# Reading a nanobody interface on a uracil-DNA glycosylase

The starting design is a 124-residue nanobody that sits against a helix and nearby strands of a bacterial type-4 uracil-DNA glycosylase.

Target: MPDTWESLRQECLQCRGCALAETRTNVVFGDGAMDAEILFVGEGPGQHEDEQGLPFVGRGGQLLDDMLEMIGLDRTKVYIANVVKCRPPQNRDPLNVEEDACIGFLRRQMALLQPKILVCLGRIAAKVIIKDDFKITKEHGQWFERDGVQMTAVYHPAALLRDPRKRPETFEDLKAIQAKVRELCAHTDI

Starting nanobody: DVQLVESGGGLVQPGGSLRLSCAASGFTLSTGELSWFRQAPGKEREFIGAINWATGNTYYAVSEKGRFTISRDNSKNTLYLQMNSLRPEDTAVYYCAALKPGRLFITAEDVVYWGQGTLVTVSS

The predicted pose of the binder on its target:
């Protein structure tokens, strides 16, 4: 049976496919426009996301909102998701086995969304999506293409909160993303 | 080493159904994903769908319109492709394939082991 957004969401909310199901409070499926042409992908939920069941709602999420606004975007124009849908204990990085078990939901979200642009938020998302040996400090802002999807990575908002010296580089990356939106997107007005 | 052996191909009438099997052996299946691809005459190999062996979660290509269903039988280490409402354009060699785990994008470049293929012909 073909997926729908609602059928996929219900399946994801019931998932117990890895050990993170034992420690999460809520599954964080994703959120945004169902016809979005731009997909932002982070690594996984933090504490506030886990408590609310929504992606990027803590302090990093607030910075992400500012970053979107800088280039004429907002949550009504994009879709936001994570590689893993459940919070790792103590906010540790997801394990490879957790990523492997969970990546199928992101693939199915991709199939429903069919975005033109995919923006990885941080190293972990970039390694899963772009390439295994992705080096965020050297390759952020570079562009890659696979299956007709244009992809780039930026520093994770949490990294920008910890080290504001990365923000000028990230602003340049955001301007490049803005240019790509204007070039490739048919109905995303910025 | 993983070995993948497809069976169940043959000649079928338009509108018919066919079930393909892929017998898998090797120990990487407990942590990996198995998939179906096909190659029509003169075309590149095309992803159909995949299953995560550990979880049983399935994923289908965007172009798939719900006529095909992937399933598995853990006790037999066998992957299945149920094809319904077959059309002449479904004529192809169908391949079972083992994938690198954890990848978002699935193309032929992500395959680590290929089966030898089974021919499906949909014709009057």
């Amino acid at each position: 049976m073909p997926d729908t957004w609602e059928s996929l969401r219900q399946e994801c909310l019931q998932c117990r496919g890895c050990a993170l199901a034992e420690t999460r409070t809520n599954v964080v499926f994703g959120d945004g426009a169902m016809d979005a042409e731009i997909l932002f992908v982070g690594e996984g939920p933090g504490q506030h996301e886990d408590e609310q069941g929504l992606p990027f709602v803590g302090r990093g999420g607030q910075l992400l909102d500012d970053m979107l606004e800088m280039i004429g975007l907002d949550r009504t124009k994009v879709y936001i998701a994570n590689v893993v849908k459940c919070r790792p204990p103590q906010n540790r990085d997801p394990l490879n086995v957790e990523e492997d078990a969970c990546i199928g939901f992101l693939r199915r979200q991709m199939a429903l969304l069919q975005p033109k642009i995919l923006v990885c938020l941080g190293r972990i998302a970039a390694k899963v999506i772009i390439k295994d040996d992705f080096k965020i400090t050297k390759e952020h802002g570079q562009w890659f293409e696979r299956d007709g999807v244009q992809m780039t990575a930026v520093y994770h908002p949490a990294a920008l909160l910890r080290d504001p010296r990365k923000r000028p580089e990230t602003f340049e990356d955001l301007k490049a993303i803005q240019a790509k939106v204007r070039e490739l997107c048919a109905h995303t007005d910025i | 080493d993983v070995q993948l052996v497809e069976s169940g191909g043959g000649l079928v009438q338009p509108g018919g159904s066919l079930r393909l099997s892929c017998a898998a052996s090797g120990f990487t299946l407990s942590t990996g994903e198995l998939s179906w691809f096909r190659q029509a005459p003169g075309k590149e190999r095309e992803f159909i769908g995949a299953i995560n062996w550990a979880t049983g979660n399935t994923y289908y290509a965007v172009s798939e319109k719900g006529r095909f269903t992937i399933s598995r039988d853990n006790s037999k280490n066998t992957l299945y492709l149920q094809m319904n409402s077959l059309r002449p354009e479904d004529t192809a060699v169908y391949y079972c394939a083992a994938l690198k785990p954890g990848r978002l994008f699935i193309t032929a470049e992500d395959v680590v082991y290929w089966g030898q293929g089974t021919l499906v012909t949909v014709s009057s």

Numbering runs sequentially along each chain, without an antibody scheme. All structures and outcomes here are predicted, and none is measured.

All three binding loops meet the target's helical R107: E33 in CDR1 forms a salt bridge with it, while Y59 in CDR2 and I106 in CDR3 lie against it. Also in CDR3, L104 nestles among mostly nonpolar helix residues, and F105 reaches the target's strands.

## Round 1: F105Y

Problem: What does adding a hydroxyl through F105Y do in CDR3?

Solution: The variant is about level by the score, so F105 stays. Phenylalanine contacts target M110, L118, R146, D147, V149 and M151. Tyrosine keeps R146, D147 and M151, while binder P101 gains target N96, perhaps offsetting the lost nonpolar contacts.

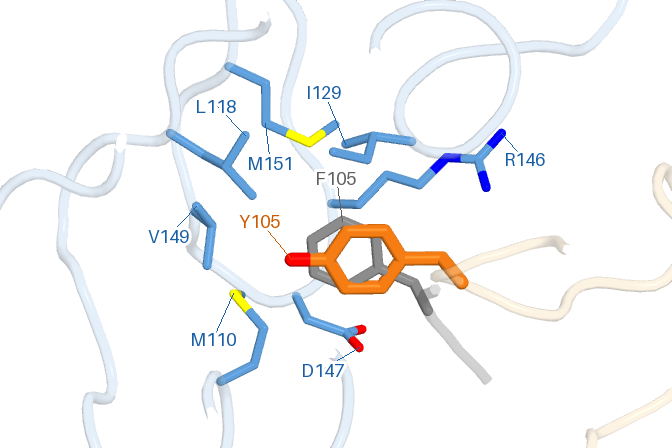
F105Y near target M110, R146 and M151, with the old side chain gray, the new one orange and target residues blue. In every panel, a dashed line is a polar contact in that particular model; a bond that most other predictions lack is treated as absent in the text.

## Round 2: R103G

Problem: How does R103G, which removes a CDR3 side chain, fare?

Solution: It outperforms in silico and becomes the running best. The salt bridge to target D132 goes, but the backbone hydrogen bond to target R107 survives. The old arginine also sits near target R146, so relief of charge repulsion may contribute.

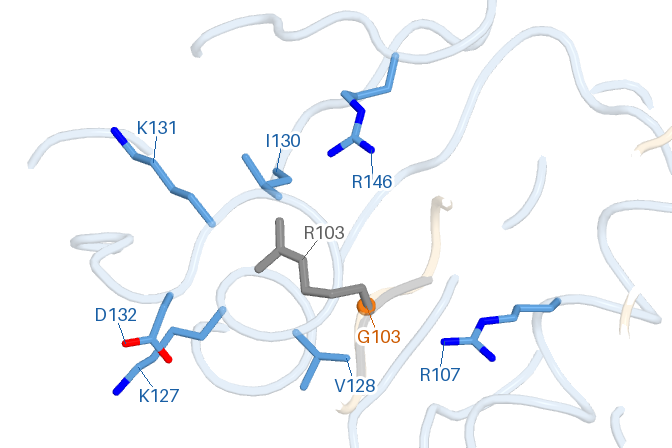
R103G near target R107, D132 and R146.

## Round 3: G102N

Problem: What follows when G102N gives the neighboring glycine an amide side chain?

Solution: The design is far less likely to bind, by the model, and G102 stays. The backbone hydrogen bond to target D100 gives way to a bond with target R107, and binder L104 gains a backbone bond to target V128. The loop probably shifts to accommodate asparagine.

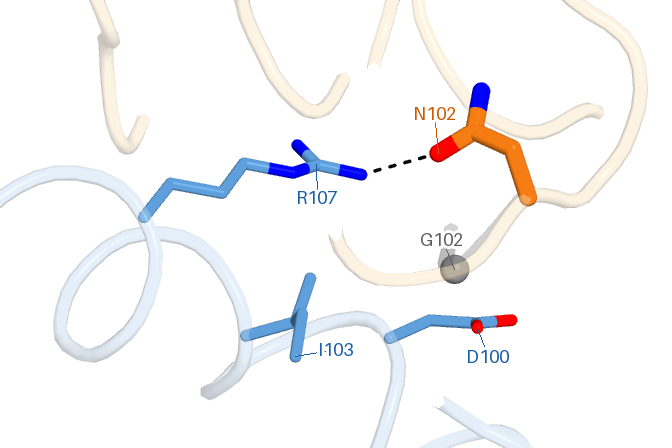
G102N near target D100, I103 and R107.

## Round 4: Y59D

Problem: Y59D trades a CDR2 ring for an acid. How does it compare?

Solution: The replacement is computed to be favorable and is carried forward. Tyrosine simply rests against target R107. Aspartate preserves that contact and adds a salt bridge, so complementary charge is the likely benefit.

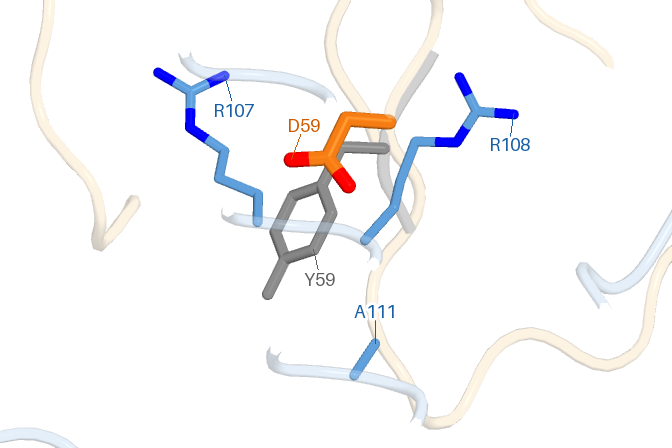
Y59D near target R107, R108 and A111.

## Round 5: L104W

Problem: What happens when L104W enlarges a nonpolar CDR3 residue?

Solution: It is far inferior by the score, so leucine remains. L104 fits among target L106, R107, M110 and I129. The tryptophan variant cannot be placed reliably, which leaves crowding as only a guess.

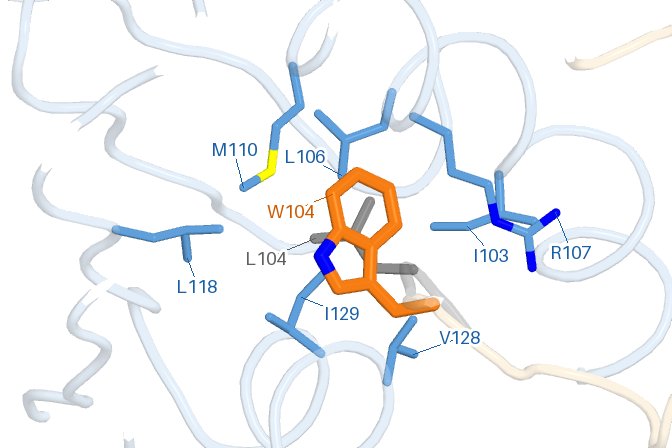
L104W near target L106, R107, M110 and I129.

## Round 6: D59W

Problem: How does D59W, returning an aromatic ring to this CDR2 site, perform?

Solution: It underperforms badly in silico, and D59 stays. Tryptophan lies against target R107 and R108 but cannot form the salt bridge. Binder N52 also loses its hydrogen bond to the target D100 backbone, suggesting that the bulk disturbs CDR2.

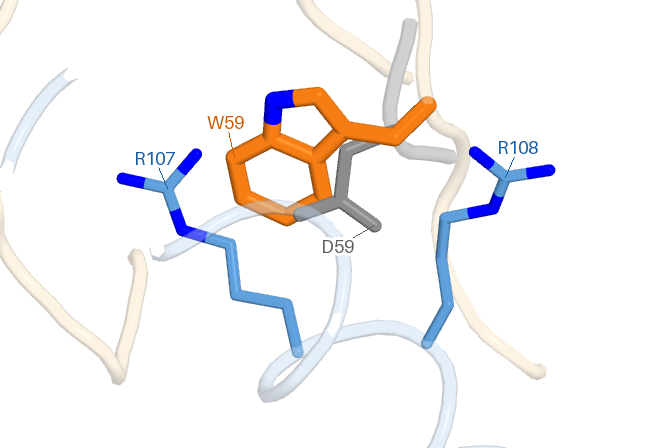
D59W near target R107 and R108.

## Round 7: G102A

Problem: What difference does the single methyl group of G102A make in CDR3?

Solution: It is computed to be strongly unfavorable and is dropped. The backbone hydrogen bond switches from target D100 to R107. Alanine and asparagine both lose D100, so this turn may depend on glycine's small size or backbone freedom.

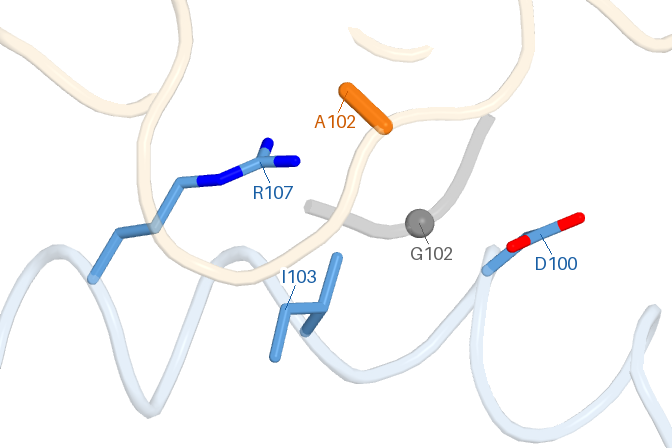
G102A near target D100, I103 and R107.

## Round 8: D110Y

Problem: Farther along CDR3, what comes of D110Y?

Solution: Binding becomes much less likely, by the model, so D110 remains. Its salt bridge with target R146 becomes a hydrogen bond. Binder L104 gains target I103, but framework V62 loses target A111. A neutral hydroxyl seems a poor substitute for the charge.

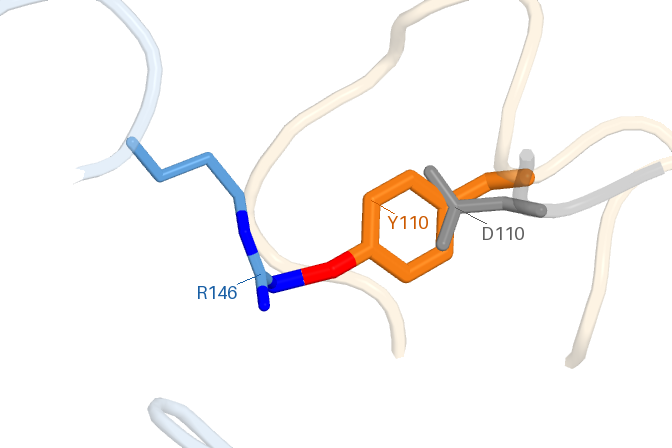
D110Y beside target R146.

## Round 9: G103E

Problem: How does an acid fare in CDR3 with G103E?

Solution: It performs about the same in silico, and glycine stays. The backbone bond to target R107 persists. Binder L104 gains target I103 and binder F105 gains a backbone hydrogen bond to target R146, without evident benefit.

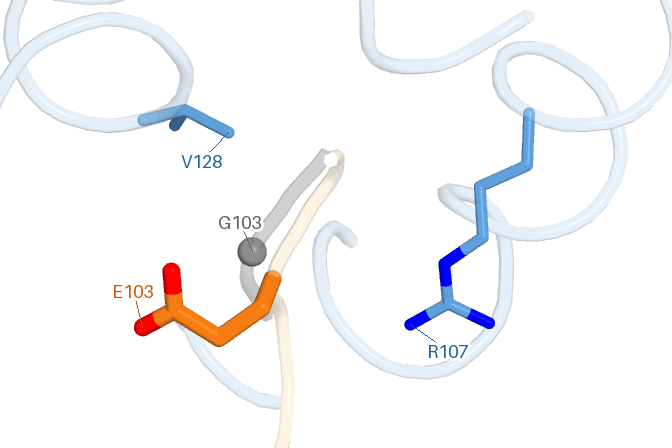
G103E near target R107 and V128.

## Round 10: T58I

Problem: What is the effect of T58I, a less polar replacement in CDR2?

Solution: It is superior by the score and joins the running best. Either residue only grazes target R108, although binder N57 now lies against target G104. Isoleucine may help position its neighbor, but its own contacts do not explain the gain.

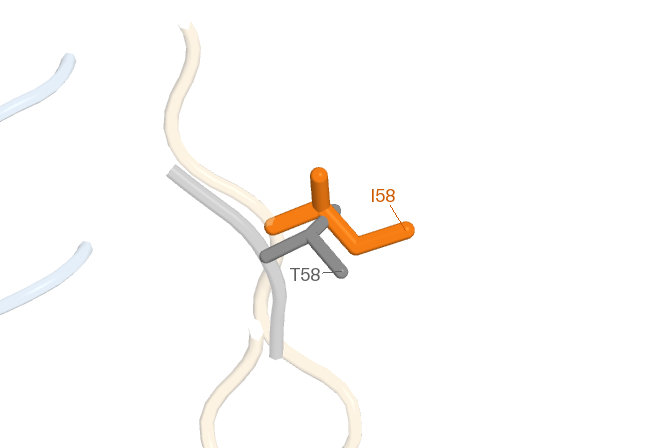
T58I, with no target residue close enough to draw.

## Round 11: G103K

Problem: What happens when G103K restores a positive charge in CDR3?

Solution: The replacement is computed to be roughly neutral and is not kept. Lysine retains the backbone bond to target R107 and recovers the salt bridge with target D132, while binder L104 gains target I103. That bridge apparently adds little.

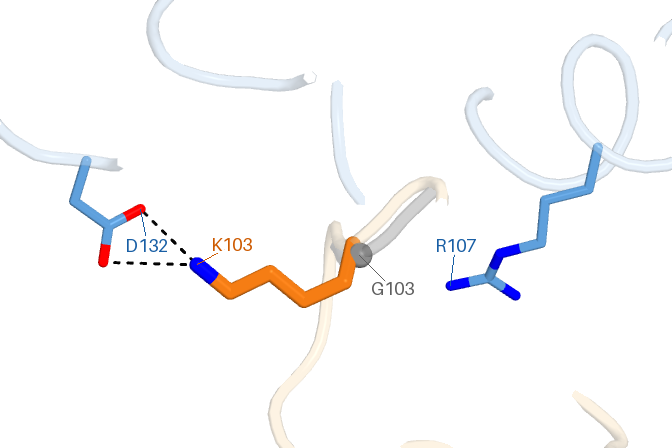
G103K near target R107 and D132.

## Round 12: L104W

Problem: How does L104W fare now that the binder carries I58?

Solution: It greatly underperforms in silico and is dropped. Tryptophan keeps leucine's partners, adds target I103 and L118, and makes a backbone hydrogen bond to target R107. However, binder T55, D59 and P101 lose contact with target G17, R108 and D100, respectively. Fitting the large ring seems to unseat other parts of the interface.

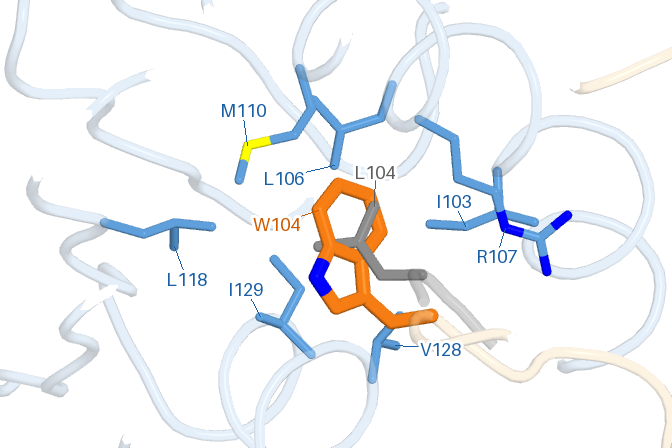
L104W near target I103, M110, L118 and I129.

## Round 13: N57R

Problem: What does the longer, positive side chain of N57R do in CDR2?

Solution: The variant is inferior by the score, so N57 stays. Asparagine touches target G104 and hydrogen-bonds to target R108. Arginine instead reaches target E11, C15 and F105, forming a salt bridge with E11 that apparently cannot replace the original contacts.

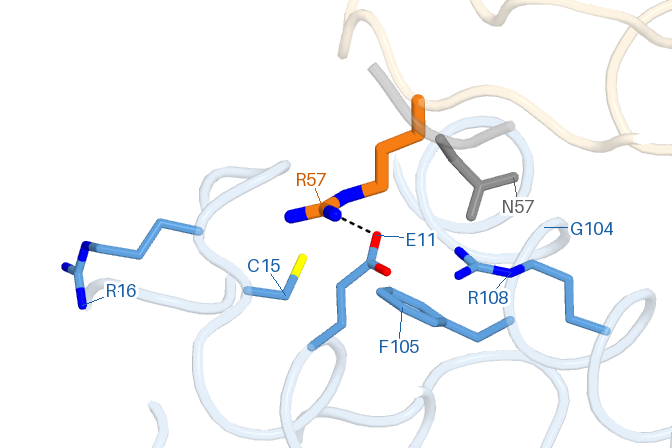
N57R near target E11, C15, G104, F105 and R108.

## Round 14: F105P

Problem: How does the binder respond to F105P, which constrains the CDR3 backbone?

Solution: By the model, it is far less likely to bind, and phenylalanine stays. Proline keeps target M110, R146 and D147 but loses M151, and binder T107 loses its hydrogen bond to target R146. New backbone bonds to target R107 and R146 suggest a rearranged loop that fails to compensate for the missing aromatic ring.

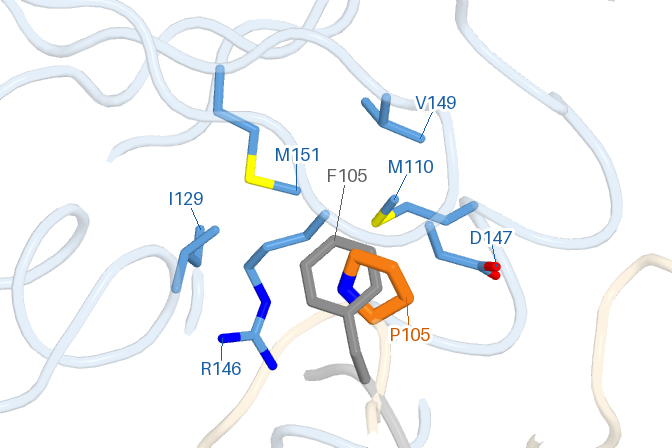
F105P near target M110, R146, D147 and M151.

## Round 15: N57D

Problem: N57D swaps a CDR2 amide for a similarly sized acid. What results?

Solution: It is computed to be highly unfavorable and is discarded. The contacts with target G104 and R108 vanish, and aspartate sits near target E11, where like charges probably repel. Both replacements at this position lose asparagine's hold on the helix.

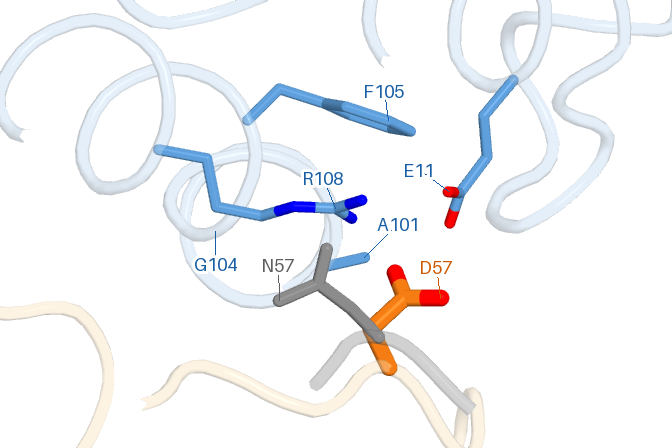
N57D near target E11, G104 and R108.

## Round 16: G103H

Problem: How does G103H, placing an imidazole ring in CDR3, compare?

Solution: It underperforms in silico, so glycine remains. Histidine keeps the backbone bond to target R107 and hydrogen-bonds to target D132. Binder L104 gains target I103 and a backbone bond to R107, but binder D59 loses target R108, which may outweigh those additions.

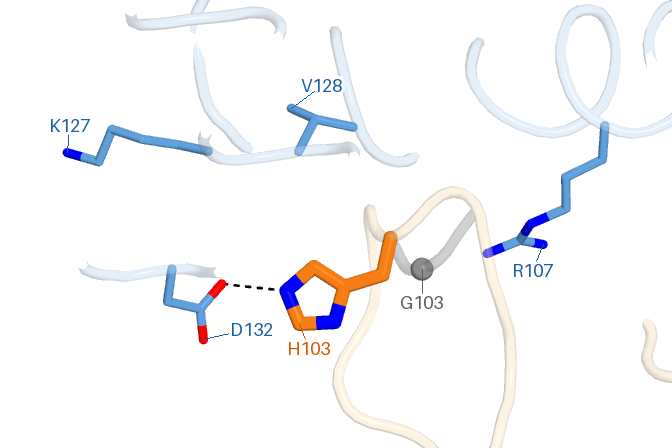
G103H near target R107, V128 and D132.

## Round 17: L104Y

Problem: What does L104Y, a ring with a polar tip, do in CDR3?

Solution: The design is far inferior by the score, and L104 stays. No dependable placement emerges to compare with leucine's contacts at target L106, R107, M110 and I129. Taken with tryptophan, this suggests that large aromatics fit poorly here.

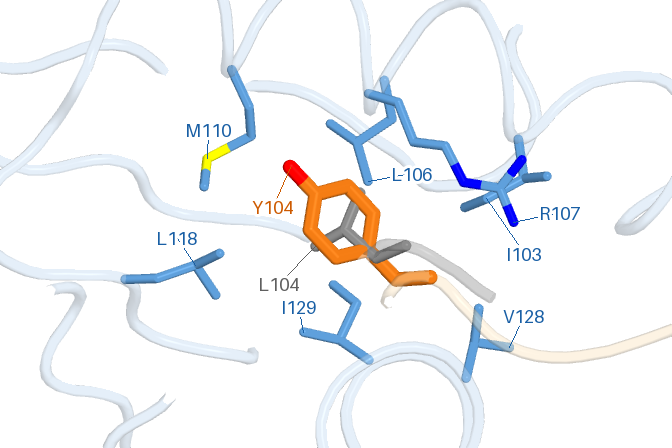
L104Y near target L106, R107, M110 and I129.

## Round 18: G103E

Problem: With I58 in the binder, how does G103E perform?

Solution: It is about equally likely to bind, by the model, and is not adopted. The backbone bond to target R107 holds. Binder L104 trades target M110 for I103, and binder T107 loses its bond to target R146, with little net effect.

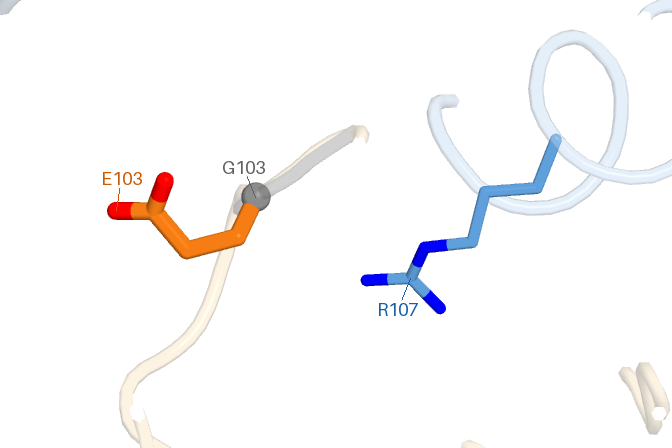
G103E beside target R107.

## What the target wants

The overall best design carries T58I/Y59D/R103G. It far outperforms the start in silico, and its interface is predicted with confidence.

Final nanobody: DVQLVESGGGLVQPGGSLRLSCAASGFTLSTGELSWFRQAPGKEREFIGAINWATGNIDYAVSEKGRFTISRDNSKNTLYLQMNSLRPEDTAVYYCAALKPGGLFITAEDVVYWGQGTLVTVSS

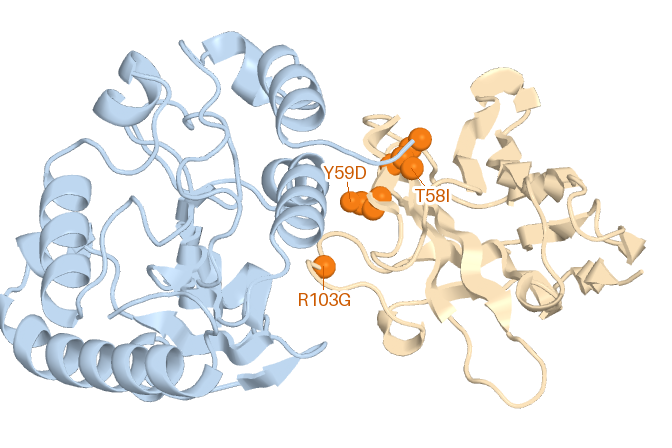
The final complex, with the target pale blue, the binder pale orange and side chains that differ from the start as orange spheres.

The predictions favor acids facing the target's arginines: binder D59 at target R107 and binder D110 at target R146. Binder E33 also pairs with R107, though no round tests it. Between these charges, they favor binder L104 against the helices and binder F105 against the strands, where tyrosine is tolerated too.

Around that core, the preferred binder has glycine at 102, neutral asparagine at 57 and isoleucine at 58, whose benefit may be indirect. Position 103 bonds through its backbone and accepts glycine, glutamate or lysine more readily than arginine or histidine.

In the binder, the predictions argue against a side chain at 102, large aromatics at 104, proline at 105, arginine or aspartate at 57, and rings in place of the acids at 59 and 110.